The starting design is a 64-residue minibinder against the CRISPR-associated endoribonuclease Cas2 of Campylobacter jejuni.

Target: MIEDKFMRVLLMFDVPTKSKKEQKLASKFRNNLIKLGYFMLQFSVYMRICKGLSSAKSSIENVKKILPPYGNVRALIITEKQFDKMELLLGGIVFNEKVNNETNLTLFDIDSHGEFKYKNSNNEEIQINKKQEKYHQQNLFEF

Starting design: SSLYVDMTVEGRNFRFRIRPGTSLKNALRGLKRAAESQGIRDPDDLEWMLDFVEYQMAKHKEAQ

Predicted starting complex, target first:
């Protein structure tokens, strides 16, 4: 079905973080989620955009391979339409995306003529200008 | 306002900023060229990426 073309995995967890060993394990799990293509929606809530149901199920199987030794980890497959219905009652989803943008993300800027520029993961700037870098942060909050 | 589209293709995370007023034709052209510059050549992946951006652009336009 057309609705199955754009799917997401919503991943939620609660893992121990009181000791330094537990903190290191939690950090490793979060970093591994990012390497699997998940991004942080909010603290301990991660999401992955998937090509379809099969891809979403495979994405969950990959998470099973990197689970921490203790805690709860839950996953729910939703459609893009269901995600569009998620209400942001307080705060800004753009704020959390700023954090994700600094971790492992290739950024492209597509202009009105169909040309592109990119900023790689080592923080090389898009060649628009530095004033637009500040304006870019403001635009993220305008969603 | 700019549209930001996030996606994961071949295990890699991408964000595309599409400037306000950009036509669908030019947005898809730029998207395809950007994806190809990154070595994404699977036609099914490219088609999915273009379809996803078209969906997001249509949704963004309705929200204005």
């Amino acid at each position: 079905m057309i609705e199955d073309k754009f799917m997401r995995v919503l991943l939620m967890f609660d893992v121990p973080t009181k000791s330094k060993k537990e903190q290191k394990l939690a950090s490793k799990f979060r970093n591994n989620l990012i390497k699997l293509g998940y991004f942080m929606l909010q603290f301990s809530v991660y999401m992955r955009i998937c090509k379809g149901l099969s891809s979403a199920k495979s994405s969950i199987e990959n998470v099973k391979k990197i689970l921490p030794p203790y805690g709860n980890v839950r996953a729910l497959i939703i459609t893009e339409k269901q995600f569009d219905k998620m209400e942001l009652l307080l705060g800004g989803i753009v704020f959390n995306e700023k954090v994700n943008n600094e971790t492992n993300l290739t950024l492209f800027d597509i202009d009105s003529h169909g040309e592109f520029k990119y900023k790689n993961s080592n923080n090389e700037e898009i060649q628009i200008n530095k004033k637009q870098e500040k304006y870019h942060q403001q635009n993220l909050f305008e969603f | 306002s700019s549209l930001y589209v996030d996606m994961t293709v071949e295990g890699r995370n991408f964000r595309f900023r599409i400037r306000p007023g950009t036509s669908l034709k030019n947005a898809l052209r730029g998207l395809k060229r950007a994806a190809e510059s990154q070595g994404i050549r699977d036609p099914d992946d490219l088609e999915w990426m273009l379809d996803f951006v078209e969906y997001q652009m249509a949704k963004h336009k309705e929200a204005q």

The binder's second strand pairs, backbone to backbone, with target Thr106, Phe108 and Ile110. Its first helix follows the target from Ser112 to Phe116, while its second lays aromatic side chains against target Phe6 and Ile49. Its first strand reaches the target's C-terminal tail. All structures and binding effects here come from computation, not measurement.

## Variant 1: positions 26, 48, 55 and 59

As long as Asn26 to Thr, Trp48 to Glu, Tyr55 to Phe and Lys59 to Asn are included together, the binder is predicted to fall far behind the starting design. Originally, binder Asn26 hydrogen-bonds to target Ser112, binder Trp48 rests against target Phe6 and Ile49, and binder Tyr55 and Lys59 both engage target Asp84. The variant cannot be placed reliably, and no single mutation can be blamed.

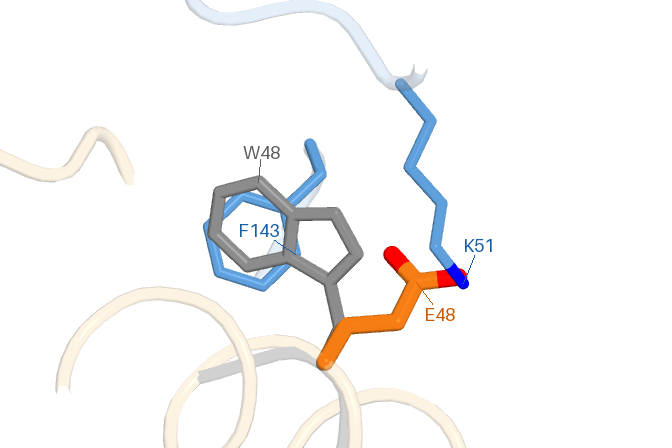
Trp48 to Glu near target Lys51 and Phe143, with the old binder overlaid on the new pose, the old side chain gray, the new one orange and target residues blue. Only one of the repeated predictions is pictured each time, with dashes for its possible hydrogen bonds; the discussion ignores those that don't recur across predictions.

## Variant 2: position 52

Phe52 to Ile, assessed against the target, gives a large loss in predicted affinity. The original ring lies against target Phe6, Ile49 and Glu80. A side chain that branches beside the backbone may suit this helical site poorly, but there is no dependable pose to confirm it.

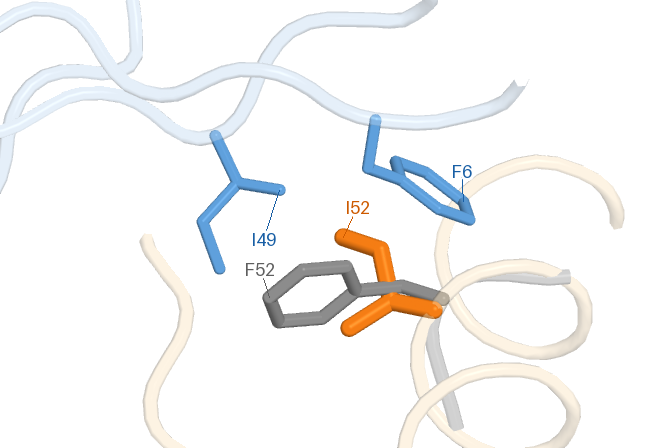
Phe52 to Ile beside target Phe6 and Ile49, with the old binder overlaid on the new pose.

## Variant 3: position 7

Predicted binding with Met7 to Leu holds about level. Both hydrophobic side chains only graze target Ile49, so the swap probably has little to gain or lose. The starting design stays.

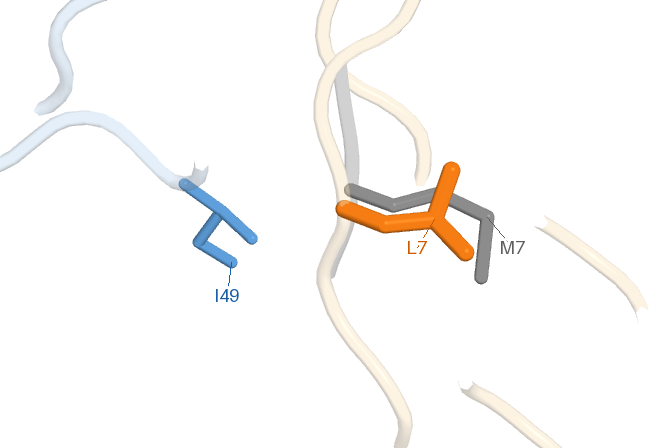
Met7 to Leu beside target Ile49.

## Variant 4: position 52

Let's talk about Phe52 to Gln. It helps predicted binding slightly and gives the best design so far. Aromatic packing gives way to a hydrogen bond with the backbone of target Ile49, suggesting that an amide can satisfy a polar group here. The pose also shifts, bringing binder Ile18 against target Ile110 and bonding the backbones of binder Gly30 and target Gly114.

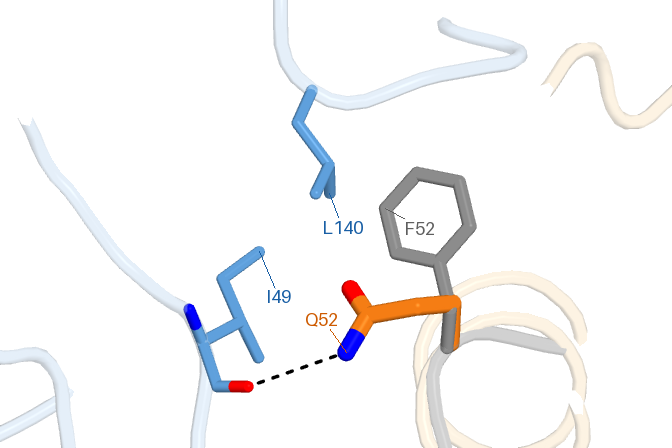
Phe52 to Gln near target Ile49 and Leu140, with the old binder overlaid on the new pose.

## Variant 5: positions 6, 13 and 37

With Asp6 to Leu, Asn13 to Tyr and Ser37 to Glu included, the binder is expected to trail the best design so far by a wide margin. Beforehand, binder Asp6 skims the target's tail, binder Asn13 contacts target Val99 and Leu105, and binder Ser37 meets target Phe116. Added bulk or charge might disturb these sites, but the new pose is too uncertain to say.

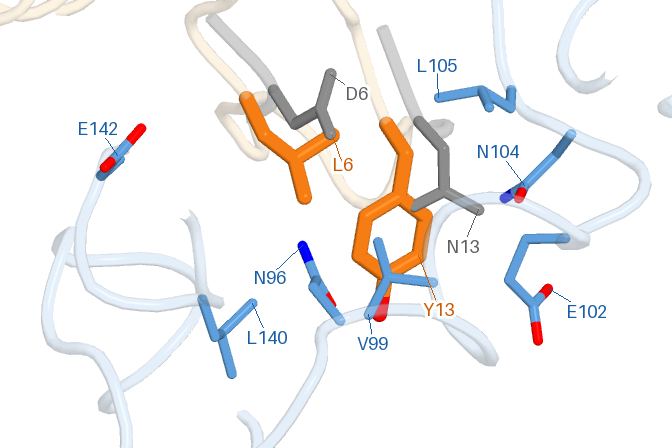
Asn13 to Tyr and Asp6 to Leu, with target Val99, Leu105, Leu140 and Glu142.

## Variant 6: position 14

For Phe14 to Asn, the result is a loss in computed affinity. Phenylalanine covers target Thr106 and Phe108, whereas asparagine reaches only Phe108. The pose moves, and binder Arg19 loses its backbone bond to target Ile110. The large hydrophobic ring probably helps keep the paired strands seated.

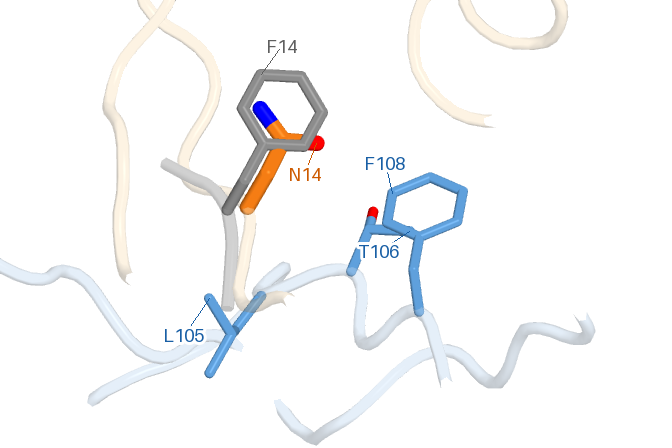
Phe14 to Asn beside target Leu105, Thr106 and Phe108.

## Variant 7: positions 6, 56 and 59

Modelled binding with Asp6 to Asn, Gln56 to Ala and Lys59 to Arg worsens slightly. Binder Asn6 gains hydrogen bonds to target Asn139 and Leu140, and binder position 56 trades target Asn139 for Phe141. Binder Arg59 keeps the salt bridge to target Glu80, loses the one to Asp84, and approaches the target's positive Arg8. Electrostatic costs may outweigh the gains, though the mutations cannot be separated here.

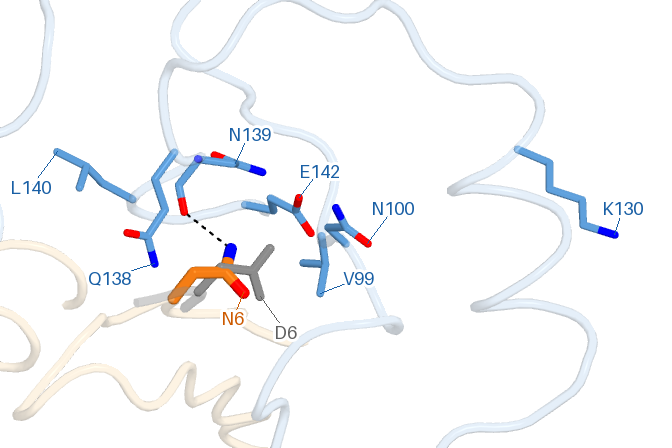
Asp6 to Asn near target Gln138, Asn139 and Leu140.

## Variant 8: position 37

Consider Ser37 to Tyr, which hurts predicted binding. Tyrosine keeps serine's contact with target Phe116 and adds packing and a hydrogen bond to target Tyr118. However, binder Ile18 and Gly30 let go of target Ile110 and Gly114. The ring may gain local contacts at the expense of the surrounding fit.

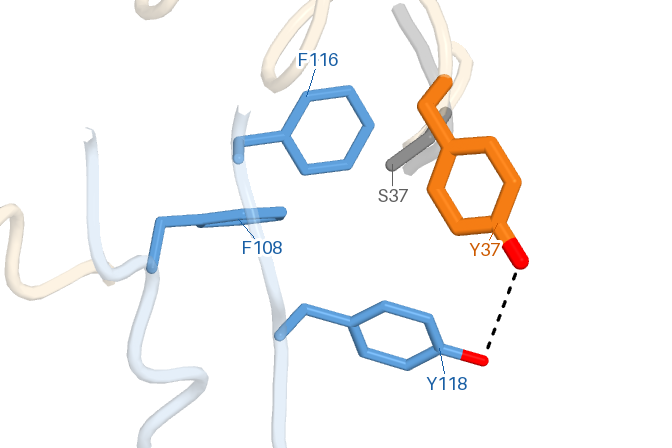
Ser37 to Tyr with target Phe108, Phe116 and Tyr118.

## Variant 9: position 15

With Arg15 to Gln included, the binder is predicted to track the best design so far closely. Both residues lean on target Leu107 and share backbone bonds with target Thr106 and Phe108; glutamine adds a hydrogen bond to target Asn123. Backbone pairing needs no charged side chain, which may explain the tolerance. The binder keeps Arg15.

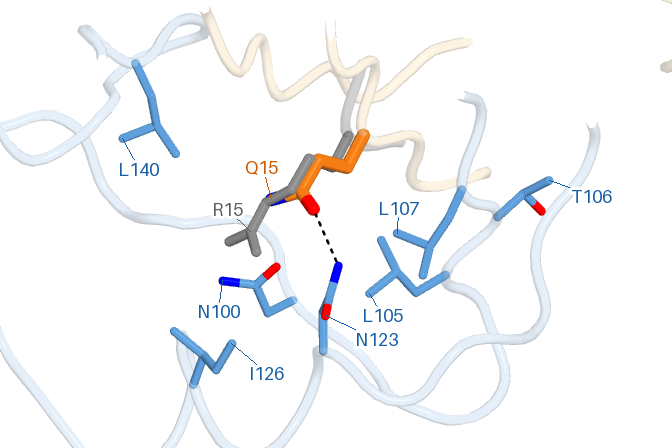
Arg15 to Gln near target Thr106, Leu107 and Asn123.

## Variant 10: positions 6, 52 and 56

The variant combining Asp6 to Asn, Gln52 to Tyr and Gln56 to Met shows a loss in predicted affinity. In a shifted pose, binder Asn6 bonds to target Asn96 and Asn100, while binder Met56 gives up target Asn139. Binder Tyr52 restores aromatic packing on target Phe6 and Ile49 but lacks glutamine's bond to the target backbone, one possible contributor to the loss.

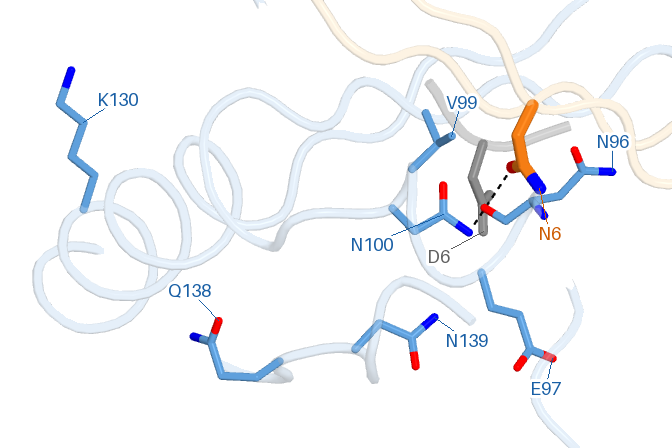
Asp6 to Asn with target Asn96, Asn100 and Asn139.

## Variant 11: positions 6, 45, 56 and 58

Predicted binding with Asp6 to Asn, Asp45 to Gln, Gln56 to Ala and Ala58 to Glu improves, and all four are carried forward. The pose shifts so that the first strand pairs with the target's tail: binder Tyr4 makes backbone bonds with target Asn139 and Phe141, and binder Asn6 with target Phe141 and Phe143.

The binder's small Ala56 nestles against those same phenylalanines. Binder Glu58 adds a salt bridge to target Lys5, while binder Gln45 only brushes target Lys35. Pairing, packing and charge complementarity plausibly cooperate, so the credit belongs to the set.

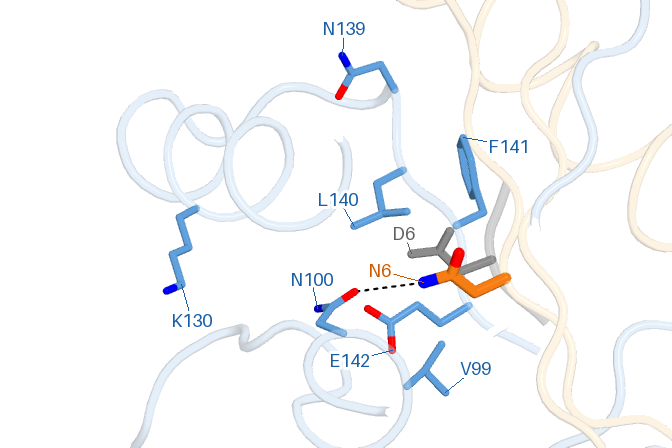
Asp6 to Asn among target Val99, Asn100, Phe141 and Glu142.

## Variant 12: position 59

Now take Lys59 to Arg alone. It leaves predicted binding essentially unchanged, so the best design so far stands. Either positive side chain bridges to target Glu80 and Asp84 and touches target Ile2 and Phe141. This variant differs from variant 7 only by binder Gln45 and Glu58, suggesting that one or both contribute to its better standing.

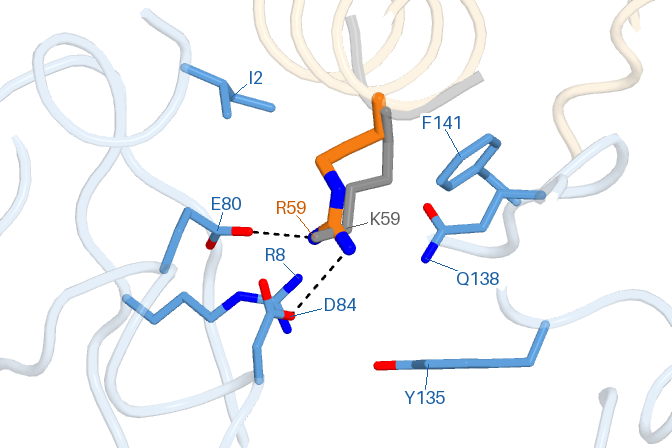
Lys59 to Arg near target Arg8, Glu80, Asp84 and Phe141.

## Variant 13: position 56

As long as Ala56 to Ile is included, the binder is expected to slightly underperform the best design so far. Isoleucine still touches target Phe141 and Phe143, but binder Leu3 loses target Asn139 and Phe141. The extra bulk may nudge the tail out of position.

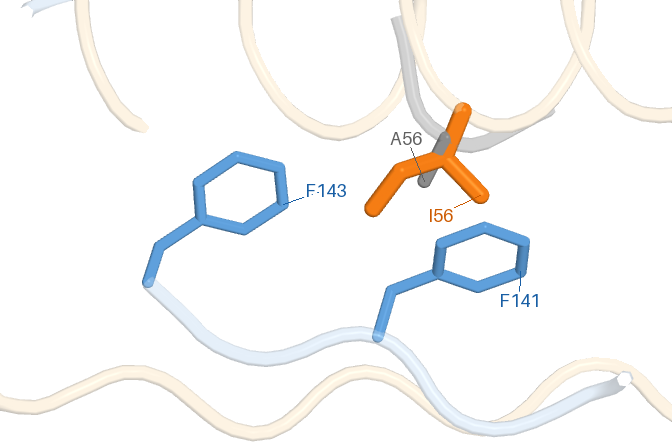
Ala56 to Ile beside target Phe141 and Phe143.

## Variant 14: positions 8, 15, 52 and 62

Together, Thr8 to Gln, Arg15 to Gln, Gln52 to Leu and Glu62 to Arg bring a loss in modelled affinity. Binder position 8 loses its backbone pairing with target Phe143, and binder Leu52 cannot make glutamine's hydrogen bond to target Ile49. Binder Gln15 preserves its strand pairing, and binder position 62 stays peripheral. The lost bonds are plausible causes, but neither is isolated.

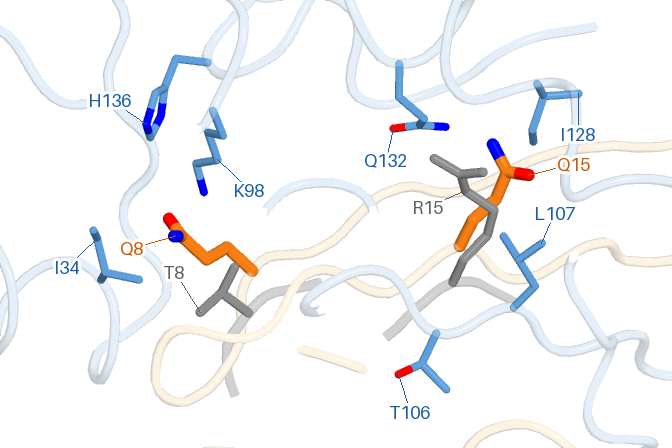
Arg15 to Gln and Thr8 to Gln, with target Ile34, Thr106 and Leu107.

## Variant 15: position 4

Computed binding with Tyr4 to Phe worsens. This position's backbone bonds move from target Asn139 and Phe141 to Glu142, and binder Asn6 now pairs with target Leu140. The strands thus align differently, apparently less favorably. The contacts do not explain why removing a hydroxyl has this effect.

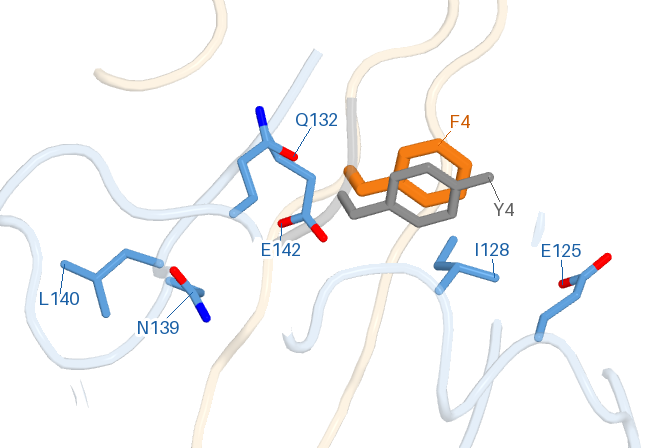
Tyr4 to Phe near target Ile128, Asn139, Leu140 and Glu142.

## Variant 16: positions 28, 36 and 59

Let's turn to Leu28 to Lys, Glu36 to Gln and Lys59 to Arg. Together they help predicted binding slightly and are kept. Binder Arg59 preserves lysine's salt bridges, binder position 36 still has no lasting target contact, and binder Lys28 comes near the like-charged target Lys51. Since the arginine alone is neutral in effect, the other mutations probably matter, though the contacts do not show how.

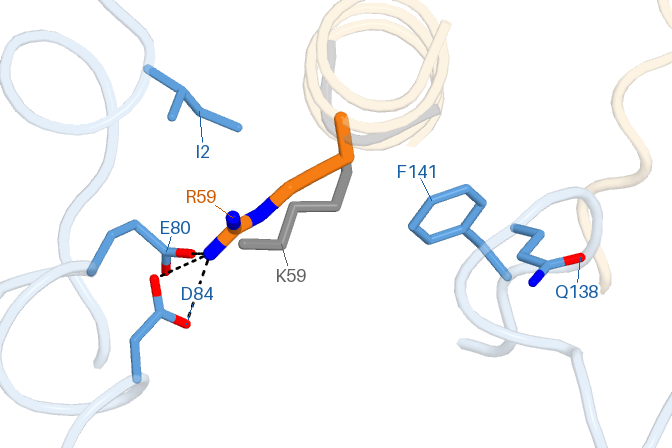
Lys59 to Arg with target Ile2, Glu80, Asp84 and Phe141.

## What the predictions favor

Variant 16 is the best design overall, predicted to bind far better than the start, with moderate confidence in its modelled interface. It carries Asp6 to Asn, Leu28 to Lys, Glu36 to Gln, Asp45 to Gln, Phe52 to Gln, Gln56 to Ala, Ala58 to Glu and Lys59 to Arg.

Final design: SSLYVNMTVEGRNFRFRIRPGTSLKNAKRGLKRAAQSQGIRDPDQLEWMLDQVEYAMERHKEAQ

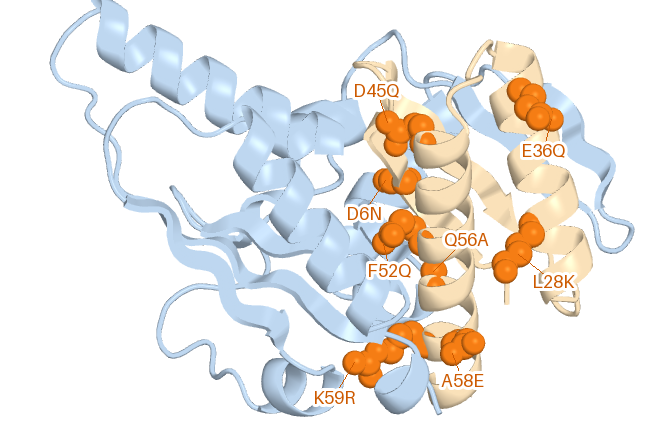
The final complex, with the target pale blue, the binder pale orange and side chains that differ from the start as orange spheres.

The predictions favor a binder that pairs with the target along both of its strands. Binder positions 13 to 19 follow target Thr106 to Ile110, preferring hydrophobic phenylalanine over asparagine at 14 and accepting arginine or glutamine at 15. Binder Tyr4, Asn6 and Thr8 follow target Asn139 to Phe143, in an alignment that appears easy to disturb.

On the binder's second helix, they favor glutamine at 52 to reach the target backbone, and a small residue at 56 against the tail's phenylalanines. Either lysine or arginine at 59 complements target Glu80 and Asp84. Binder Glu58 meets target Lys5, and binder Trp48 and Tyr55 supply aromatic packing, although none of these three is tested alone.

The predictions argue against isoleucine at binder position 52 and, mildly, at 56, and against tyrosine at 37 or phenylalanine at 4. More generally, they favor side chains that preserve the surrounding backbone hydrogen bonds over those that add a local contact at their expense.